# Designing an antibody Fv against the phosphocarrier protein HPr

The surface that this antibody covered on HPr, a phosphocarrier protein from Bacillales, was largely helical. One helix exposed a hydrophobic patch of isoleucine, methionine and alanine, and a neighbouring helix, loops and strands rimmed it with lysines and small polar residues.

Target sequence: MIEKKVVVGLPHGLHARPAANFVKLATTFKSEIKLVKNEKEANGKSIMGVMASAIAKGDEISLVANGVDEAEAIAALEKVLLEEE

Starting antibody: VH: DVQLQESGPSLVKPSQTLSLTCSVTGDSITKGYFSWIRKFPGNRLEYMGYVNYDGPTHYNPSLKSRISITRDTSKNQYYLDLNSVTTEDTATYYCANVDLEYWGQGTLVTVSA VL: DIVLTQSPATLSVTPGNSVSLSCRASQSVLILLHWYQQKSHESPRLLIKAADERVSGIPSRFSGSGSGTDFTLSINSVETEDFGMYFCQQALYIPVTFGGGTKLEIK

Modelled complex:
Amino acid sequence: MIEKKVVVGLPHGLHARPAANFVKLATTFKSEIKLVKNEKEANGKSIMGVMASAIAKGDEISLVANGVDEAEAIAALEKVLLEEE
Amino acid sequence: DVQLQESGPSLVKPSQTLSLTCSVTGDSITKGYFSWIRKFPGNRLEYMGYVNYDGPTHYNPSLKSRISITRDTSKNQYYLDLNSVTTEDTATYYCANVDLEYWGQGTLVTVSA
Amino acid sequence: DIVLTQSPATLSVTPGNSVSLSCRASQSVLILLHWYQQKSHESPRLLIKAADERVSGIPSRFSGSGSGTDFTLSINSVETEDFGMYFCQQALYIPVTFGGGTKLEIK
């Protein structure tokens, strides 16, 4: 299990198109993916959970991956949260 | 663990507001995300919306002008209000977590004159 | 909204035989397709998430497959406790939507 704290760089946060893109990418990994904000966990492979978490630009959240490809998942998903690529 | 239980009237007259309560036990509703779903006669399921504490709630566009989902963290409850009901709103109403992994027992609401 | 079409509407099976239930989406939902069982007078029960991931506690005779627009729930050696309704649900696009269901009944 890897947990990484990320300050979200997405201009409009993690909803609408960025939320769909995050979820699409997360589903390519075998690992469980979680987003944690203010002690609330959201399933990173759930569009409803990601939208409901209301993650905004500048929020510090924990990105959590647990599984055989957890390192690859963290690396890829962190880029999405930082608005890299 | 976390358990959800719907409560409210089983009969509502047309044009009135349908009001339901979901009581959550086993954990605080401030630690998760919760939603309402309904099942019509004939087995059609419809996602109604979710409550959000830190941003806008989301409602199914088909219900947007009629639906309100609210919460009371001190009672560990969240609520559904559906305005201006018709007989087509007759359904079994469920509360569930937002990922739809665990559901309440459901409550049948009949809209009839 | 994404339309999910389940077929057949009703499937009659003798216990011990195997069956496959189909769910087709009106556009790709990648692998974000879930399967639920609902028996009479019960709440829906999640069986399979993300096309093929069996939920903890679900018997191994249940399996899911597919991606994109075509998905299958397979039940190997149906048991009498398996009769009831089966729904698919897409979880990629808002609002999330359900199929119309397949009724699994004793032959």
């Amino acid at each position: 299990m890897i947990e990484k704290k990320v300050v979200v760089g997405l201009p409009h946060g993690l909803h609408a198109r960025p939320a769909a893109n995050f979820v699409k990418l997360a589903t390519t990994f075998k690992s469980e993916i979680k987003l944690v904000k203010n002690e609330k966990e959201a399933n990173g492979k759930s569009i409803m959970g990601v939208m409901a978490s209301a993650i905004a630009k500048g929020d510090e959240i924990s990105l959590v991956a647990n599984g055989v490809d957890e390192a690859e998942a963290i690396a890829a998903l962190e880029k999405v949260l930082l608005e890299e690529e | 663990d976390v358990q959800l239980q719907e409560s409210g009237p089983s009969l509502v007259k047309p044009s009135q507001t349908l009001s339901l309560t979901c009581s959550v036990t086993g954990d605080s509703i401030t630690k998760g995300y919760f939603s309402w779903i309904r099942k019509f006669p004939g087995n059609r399921l419809e996602y109604m919306g979710y409550v959000n504490y830190d941003g806008p709630t989301h409602y199914n566009p088909s219900l947007k002008s009629r639906i309100s989902i609210t919460r009371d963290t001190s009672k560990n409850q969240y609520y559904l209000d559906l305005n201006s009901v018709t007989t087509e709103d007759t359904a079994t109403y469920y509360c569930a977590n937002v990922d739809l992994e665990y559901w309440g027992q459901g409550t049948l609401v009949t809209v009839s004159a | 909204d994404i339309v999910l079409t389940q077929s057949p509407a009703t499937l009659s099976v003798t216990p011990g035989n195997s069956v496959s239930l189909s769910c087709r989406a009106s556009q790709s939902v990648l692998i974000l397709l879930h399967w639920y069982q609902q028996k009479s007078h019960e709440s829906p029960r999640l069986l399979i998430k993300a096309a093929d991931e069996r939920v903890s506690g679900i018997p191994s005779r249940f399996s899911g497959s597919g991606s994109g627009t075509d998905f299958t729930l397979s039940i190997n050696s149906v048991e009498t406790e398996d009769f009831g309704m089966y729904f698919c649900q897409q979880a990629l696009y808002i609002p999330v939507t359900f199929g119309g269901g397949t009724k699994l009944e004793i032959k």

All structures and changes in binding described here were computed, and none was checked by experiment. Antibody residues are marked HC (heavy chain) or LC (light chain) and numbered sequentially along each chain; unmarked residues belong to the target.

At the start, target M48 lay among HC Y47, HC Y50, HC V98, LC I94 and LC V96. CDR-L1 covered K24 and T27, while HC D99 hydrogen-bonded to S46, HC N52 hydrogen-bonded to the backbone of A52, and HC D54 formed a salt bridge with K40. Each candidate carried one replacement and was compared with the reference, the best design up to that point.

1. A to G at position 91 of the LC removed a methyl group in CDR-L3 that had only grazed I47. The candidate ranked better and became the reference. Glycine was just as peripheral to I47, so the contacts did not explain the gain; relief of crowding or a freer backbone may have been responsible.

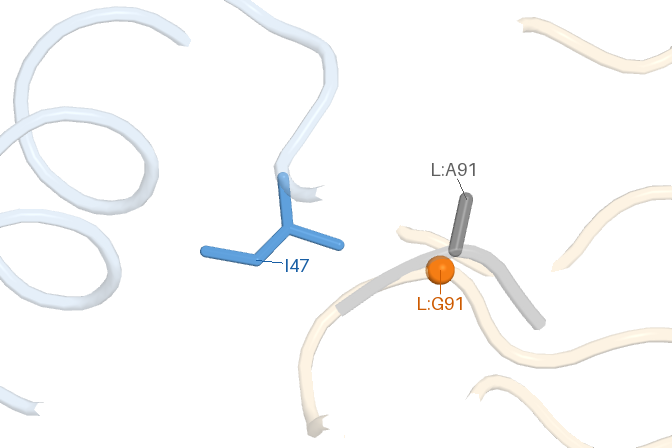
LC A to G at position 91 beside target I47, with the old residue in gray, the new one in orange and the target in blue. Dashes in these pictures mark polar contacts in a single prediction; the discussion ignores those that don't recur across predictions.

2. L to D at position 32 of the LC put a carboxylate in CDR-L1, where leucine had rested against T27. Computed binding went down sharply, and leucine stayed. Aspartate only skimmed V23, T27 and K45, although LC L30 now reached T27 and LC Y93 reached K24. Losing nonpolar packing while partly burying a charge probably outweighed those additions.

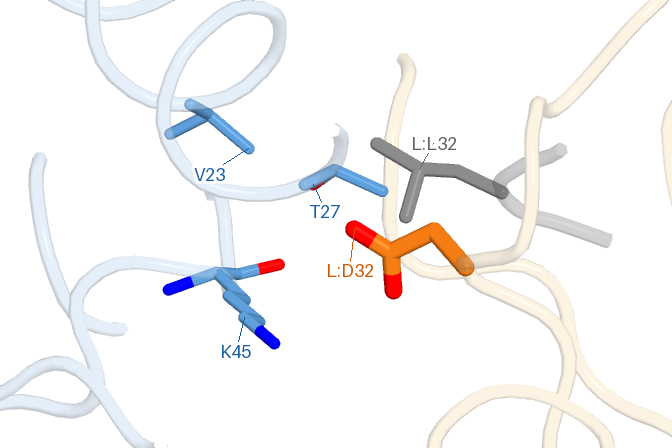
LC L to D at position 32, with target V23, T27 and K45.

3. V to I at position 98 of the HC lengthened a CDR-H3 side chain lying against M48. The ranking was essentially unchanged, so the reference kept valine. Isoleucine still met M48 and HC L100 joined it, but among other shifts HC Y50 lost its packing with M48 and M51. Gains and losses may have cancelled.

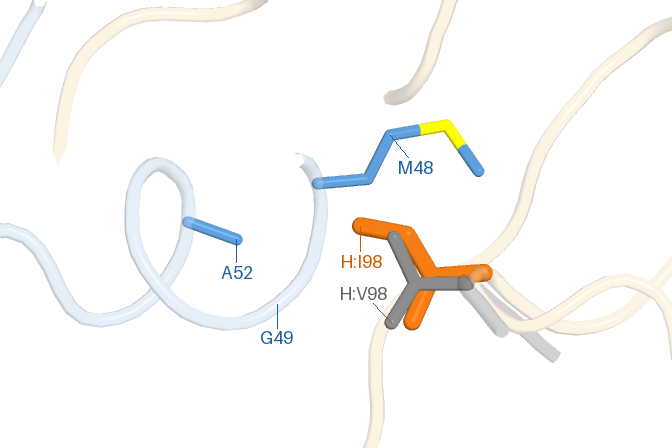
HC V to I at position 98, with target M48, G49 and A52.

4. L to P at position 32 of the LC exchanged the leucine on T27 for a rigid ring. This candidate ranked worse and was set aside. Proline kept contact with T27, and LC L92 gained V23, so the cost may have come from proline's shorter reach or its constraint on the loop backbone.

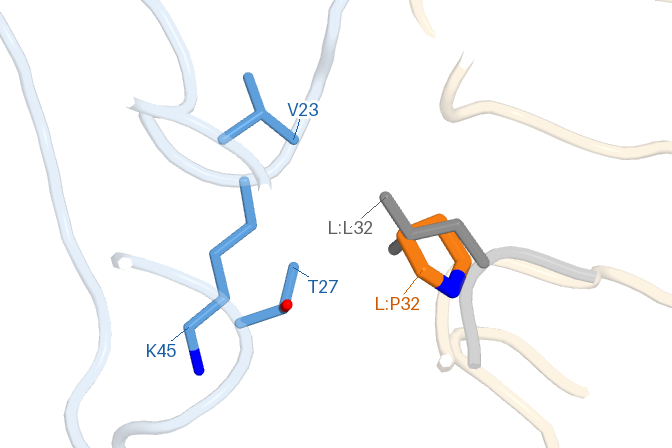
LC L to P at position 32, with target V23, T27 and K45.

5. D to M at position 99 of the HC replaced the CDR-H3 aspartate that hydrogen-bonded to S46. The replacement was predicted to weaken binding greatly and was dropped. No reliable bound arrangement emerged, leaving the new contacts unknown. Methionine is a poor hydrogen-bond acceptor, so the likely loss was a polar anchor beside the hydrophobic patch.

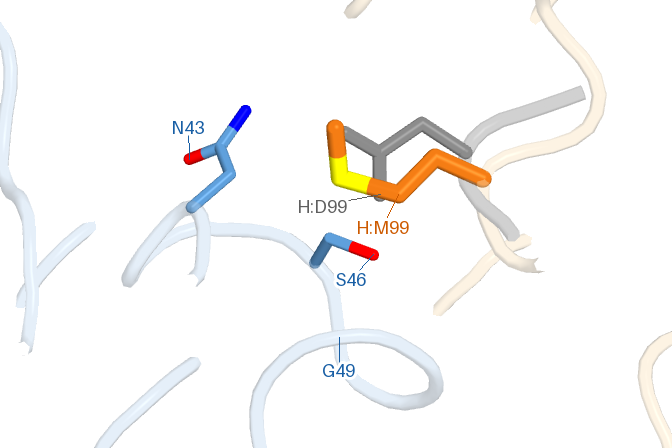
HC D to M at position 99, with target N43, S46 and G49.

6. V to M at position 96 of the LC placed a longer, flexible side chain in CDR-L3, where valine had touched M48. The candidate was predicted to bind more weakly and was not kept. Methionine also lay against M48, but HC Y50 lost contact with M51, suggesting that the extra length disturbed neighbouring packing.

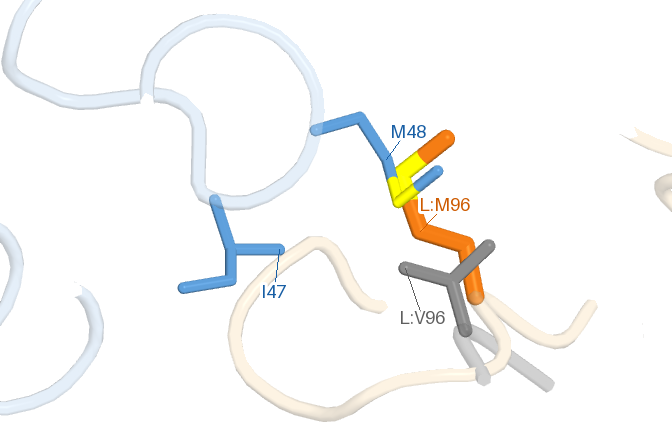
LC V to M at position 96, with target I47 and M48.

7. N to Y at position 52 of the HC changed the CDR-H2 residue that hydrogen-bonded to the A52 backbone. Computed binding went down, and asparagine was retained. Tyrosine spread across K40, A52 and A54, and CDR-L3 gained contacts with V23 and K24, but the original hydrogen bond was gone. A well-placed amide was apparently worth more than broader contact.

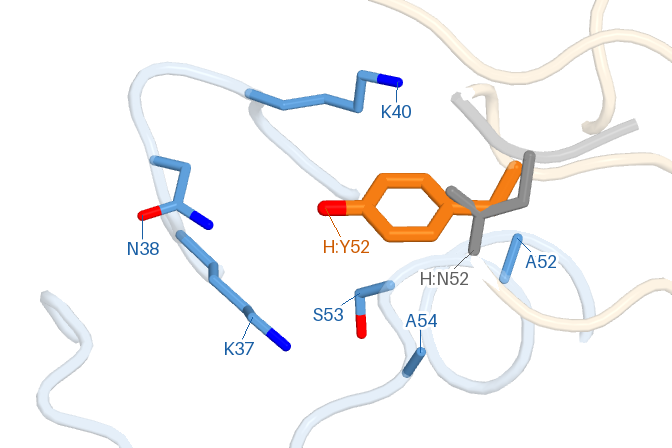
HC N to Y at position 52, with target residues including K40, A52 and A54.

8. K to R at position 31 of the HC altered a CDR-H1 residue at the fringe of K40 and E41. The candidate ranked about level with the reference, which stood. Arginine had the same charge and the same faint contacts, which probably explained why so little changed.

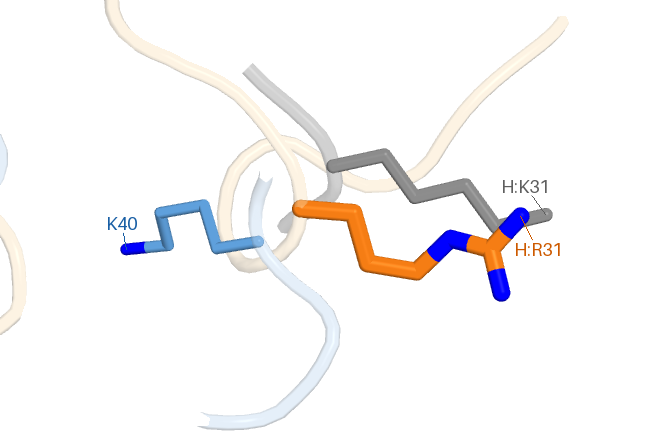
HC K to R at position 31, with target K40.

9. L to W at position 32 of the LC put a large aromatic group in place of the leucine against T27. It ranked far worse and was discarded. The antibody could not be placed on the target with confidence. Tryptophan may have been too bulky, which, together with aspartate and proline, suggested a site suited to leucine's size and nonpolar shape.

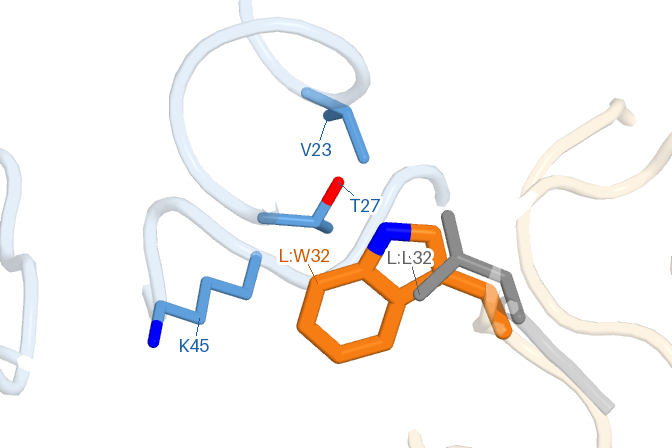
LC L to W at position 32, laid onto the reference pose, with target V23, T27 and K45.

10. G to D at position 91 of the LC added a charged side chain where glycine had scarcely met I47. The replacement was predicted to weaken binding, so glycine remained. Yet aspartate lay against S46 and hydrogen-bonded to both S46 and the I47 backbone. Those bonds may not have repaid the cost of fitting in a side chain and stripping water from its charge.

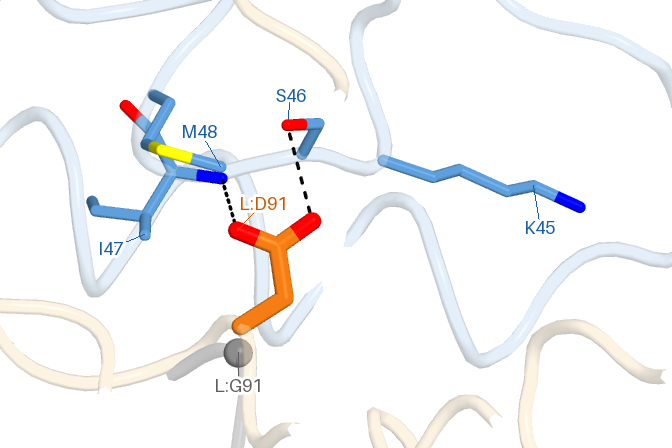
LC G to D at position 91, with target K45, S46, I47 and M48.

11. V to Y at position 96 of the LC swapped the valine beside M48 for a phenol ring. Computed binding went down steeply, and the candidate was abandoned. The modelled complex was too uncertain for its contacts to be read. As with methionine, the space next to M48 was probably too small.

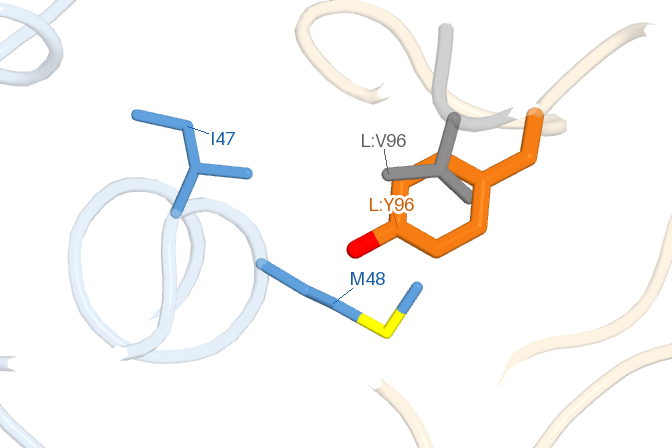
LC V to Y at position 96, with target I47 and M48.

12. G to Y at position 91 of the LC introduced an aromatic ring at the glycine bordering I47. The candidate ranked worse and left the reference in place. Tyrosine merely brushed K45, S46 and I47, while HC Y50 lost M51. The ring seemed to add bulk without finding a surface to settle on.

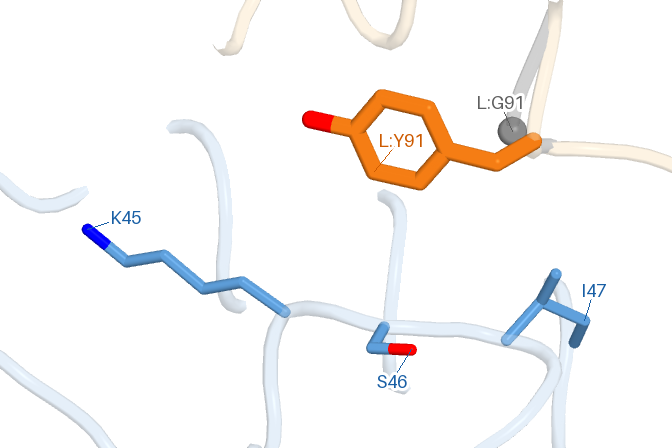
LC G to Y at position 91, with target K45, S46 and I47.

13. P to Q at position 56 of the HC replaced a CDR-H2 proline in marginal contact with A54. Computed binding went up, and this became the reference, carrying LC G91 with it. Glutamine made little contact itself, but nearby HC N52 now packed against A52. Removing the proline may have let the loop sit more snugly on the target.

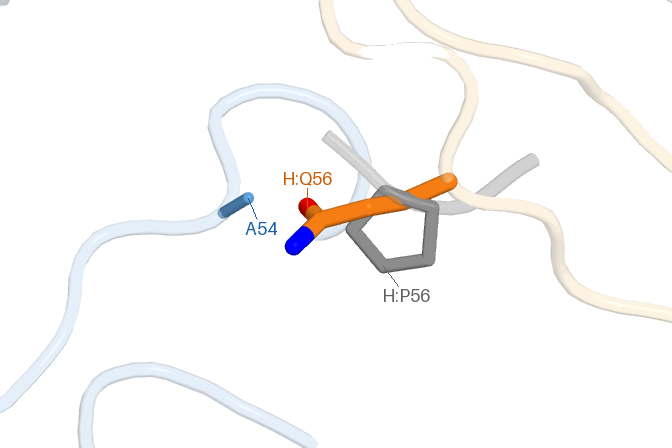
HC P to Q at position 56, with target A54.

14. K to W at position 31 of the HC exchanged the lysine that lightly touched K40 for an uncharged aromatic residue. Predicted binding stayed about the same, and the replacement was not adopted. Tryptophan did lie against K40, but covering a flexible lysine at the rim probably offered little.

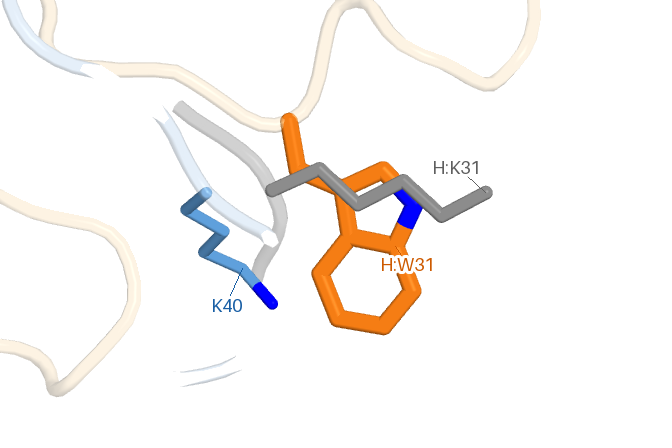
HC K to W at position 31, with target K40.

15. G to A at position 91 of the LC restored the starting residue where glycine grazed I47. This candidate was predicted to bind more weakly, and glycine was kept. Alanine made the same slight contact. The result agreed with the first candidate and suggested that even a methyl group was unwelcome here.

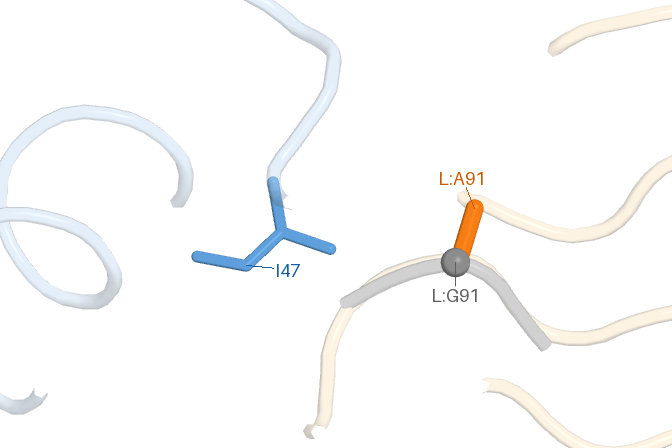
LC G to A at position 91, with target I47.

16. V to T at position 96 of the LC turned a methyl group of the valine against M48 into a hydroxyl. It ranked worse, so valine stayed. Threonine held no consistent contact with the target. Because the two residues are similar in size, the site appeared to need nonpolar character as well as a compact shape.

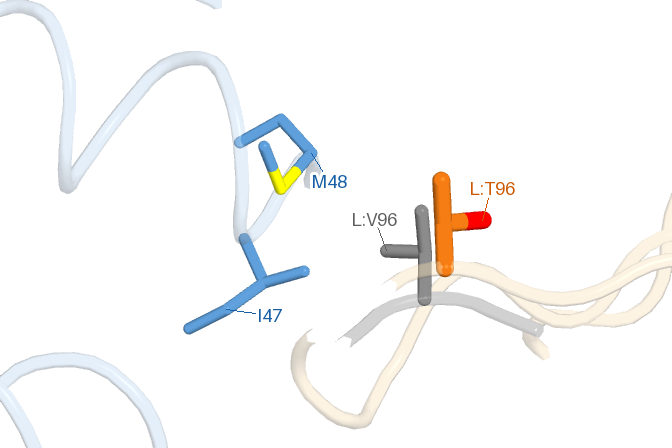
LC V to T at position 96, with target I47 and M48.

17. G to V at position 91 of the LC added a branched, nonpolar side chain at the glycine just touching I47. Computed binding went down, and the reference was unchanged. Valine gained no firmer contact. Alanine, aspartate, tyrosine and valine had all trailed glycine despite their different chemistry, pointing to limited room or a backbone preference.

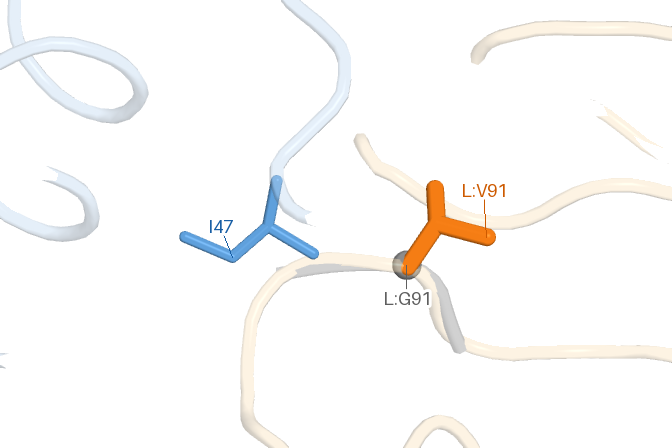
LC G to V at position 91, with target I47.

18. Y to S at position 33 of the HC removed a CDR-H1 ring that had lain against A52 and S53. The candidate was predicted to bind more tightly and became the reference. Serine hardly reached A52, but HC Y53 gained a hydrogen bond to the backbone of target S53. The smaller residue probably made room for that tyrosine to approach.

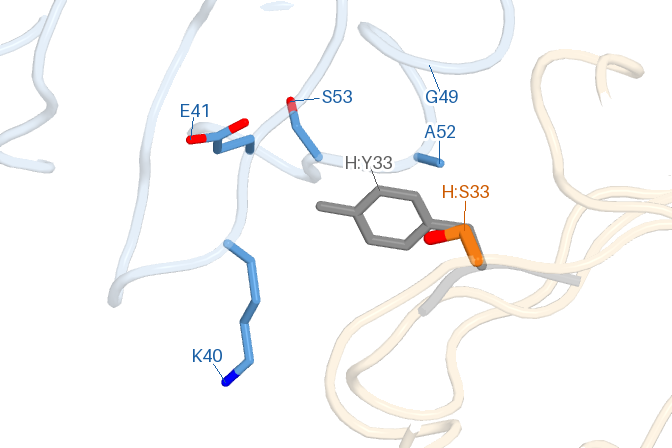
HC Y to S at position 33, with target residues including K40, A52 and S53.

The best design was candidate 18, which ranked far better than the start. It combined A to G at position 91 of the LC with P to Q at position 56 and Y to S at position 33 of the HC, and its interface was modelled with confidence.

Final antibody: VH: DVQLQESGPSLVKPSQTLSLTCSVTGDSITKGSFSWIRKFPGNRLEYMGYVNYDGQTHYNPSLKSRISITRDTSKNQYYLDLNSVTTEDTATYYCANVDLEYWGQGTLVTVSA VL: DIVLTQSPATLSVTPGNSVSLSCRASQSVLILLHWYQQKSHESPRLLIKAADERVSGIPSRFSGSGSGTDFTLSINSVETEDFGMYFCQQGLYIPVTFGGGTKLEIK

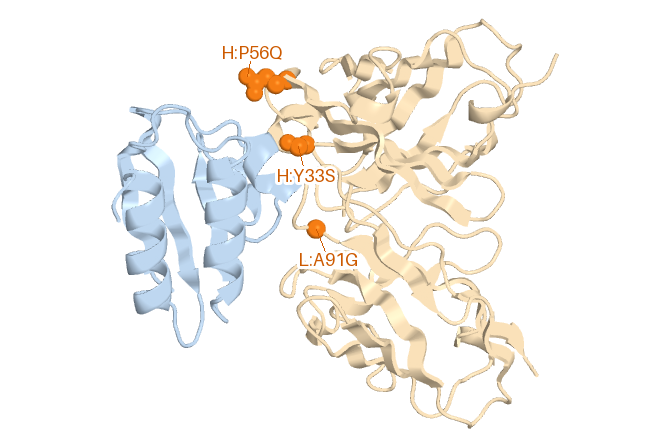
The whole final complex, with the target in pale blue, the antibody in pale orange and the side chains that differ from the start as orange spheres.

The predictions favored a binder that enclosed target M48 with aromatic and aliphatic side chains: HC Y47, HC Y50, HC V98, LC I94 and LC V96. LC position 96 did best with compact, nonpolar valine, whereas HC position 98 also tolerated isoleucine. Around this core they favored leucine at LC position 32 against T27, along with short polar side chains that made specific hydrogen bonds, HC D99 to S46 and HC N52 to the A52 backbone.

The predicted gains came from residues that made little contact themselves: glycine at LC position 91, glutamine at HC position 56 and serine at HC position 33, the last two apparently helping CDR-H2 engage A52 and S53. HC position 31 was indifferent to the replacements tried. The changes to avoid, by these predictions, were adding a side chain at LC position 91, adding bulk or polarity at LC positions 32 and 96, putting proline at LC position 32, and trading the hydrogen-bonding residues for larger hydrophobic ones, even when that added contact.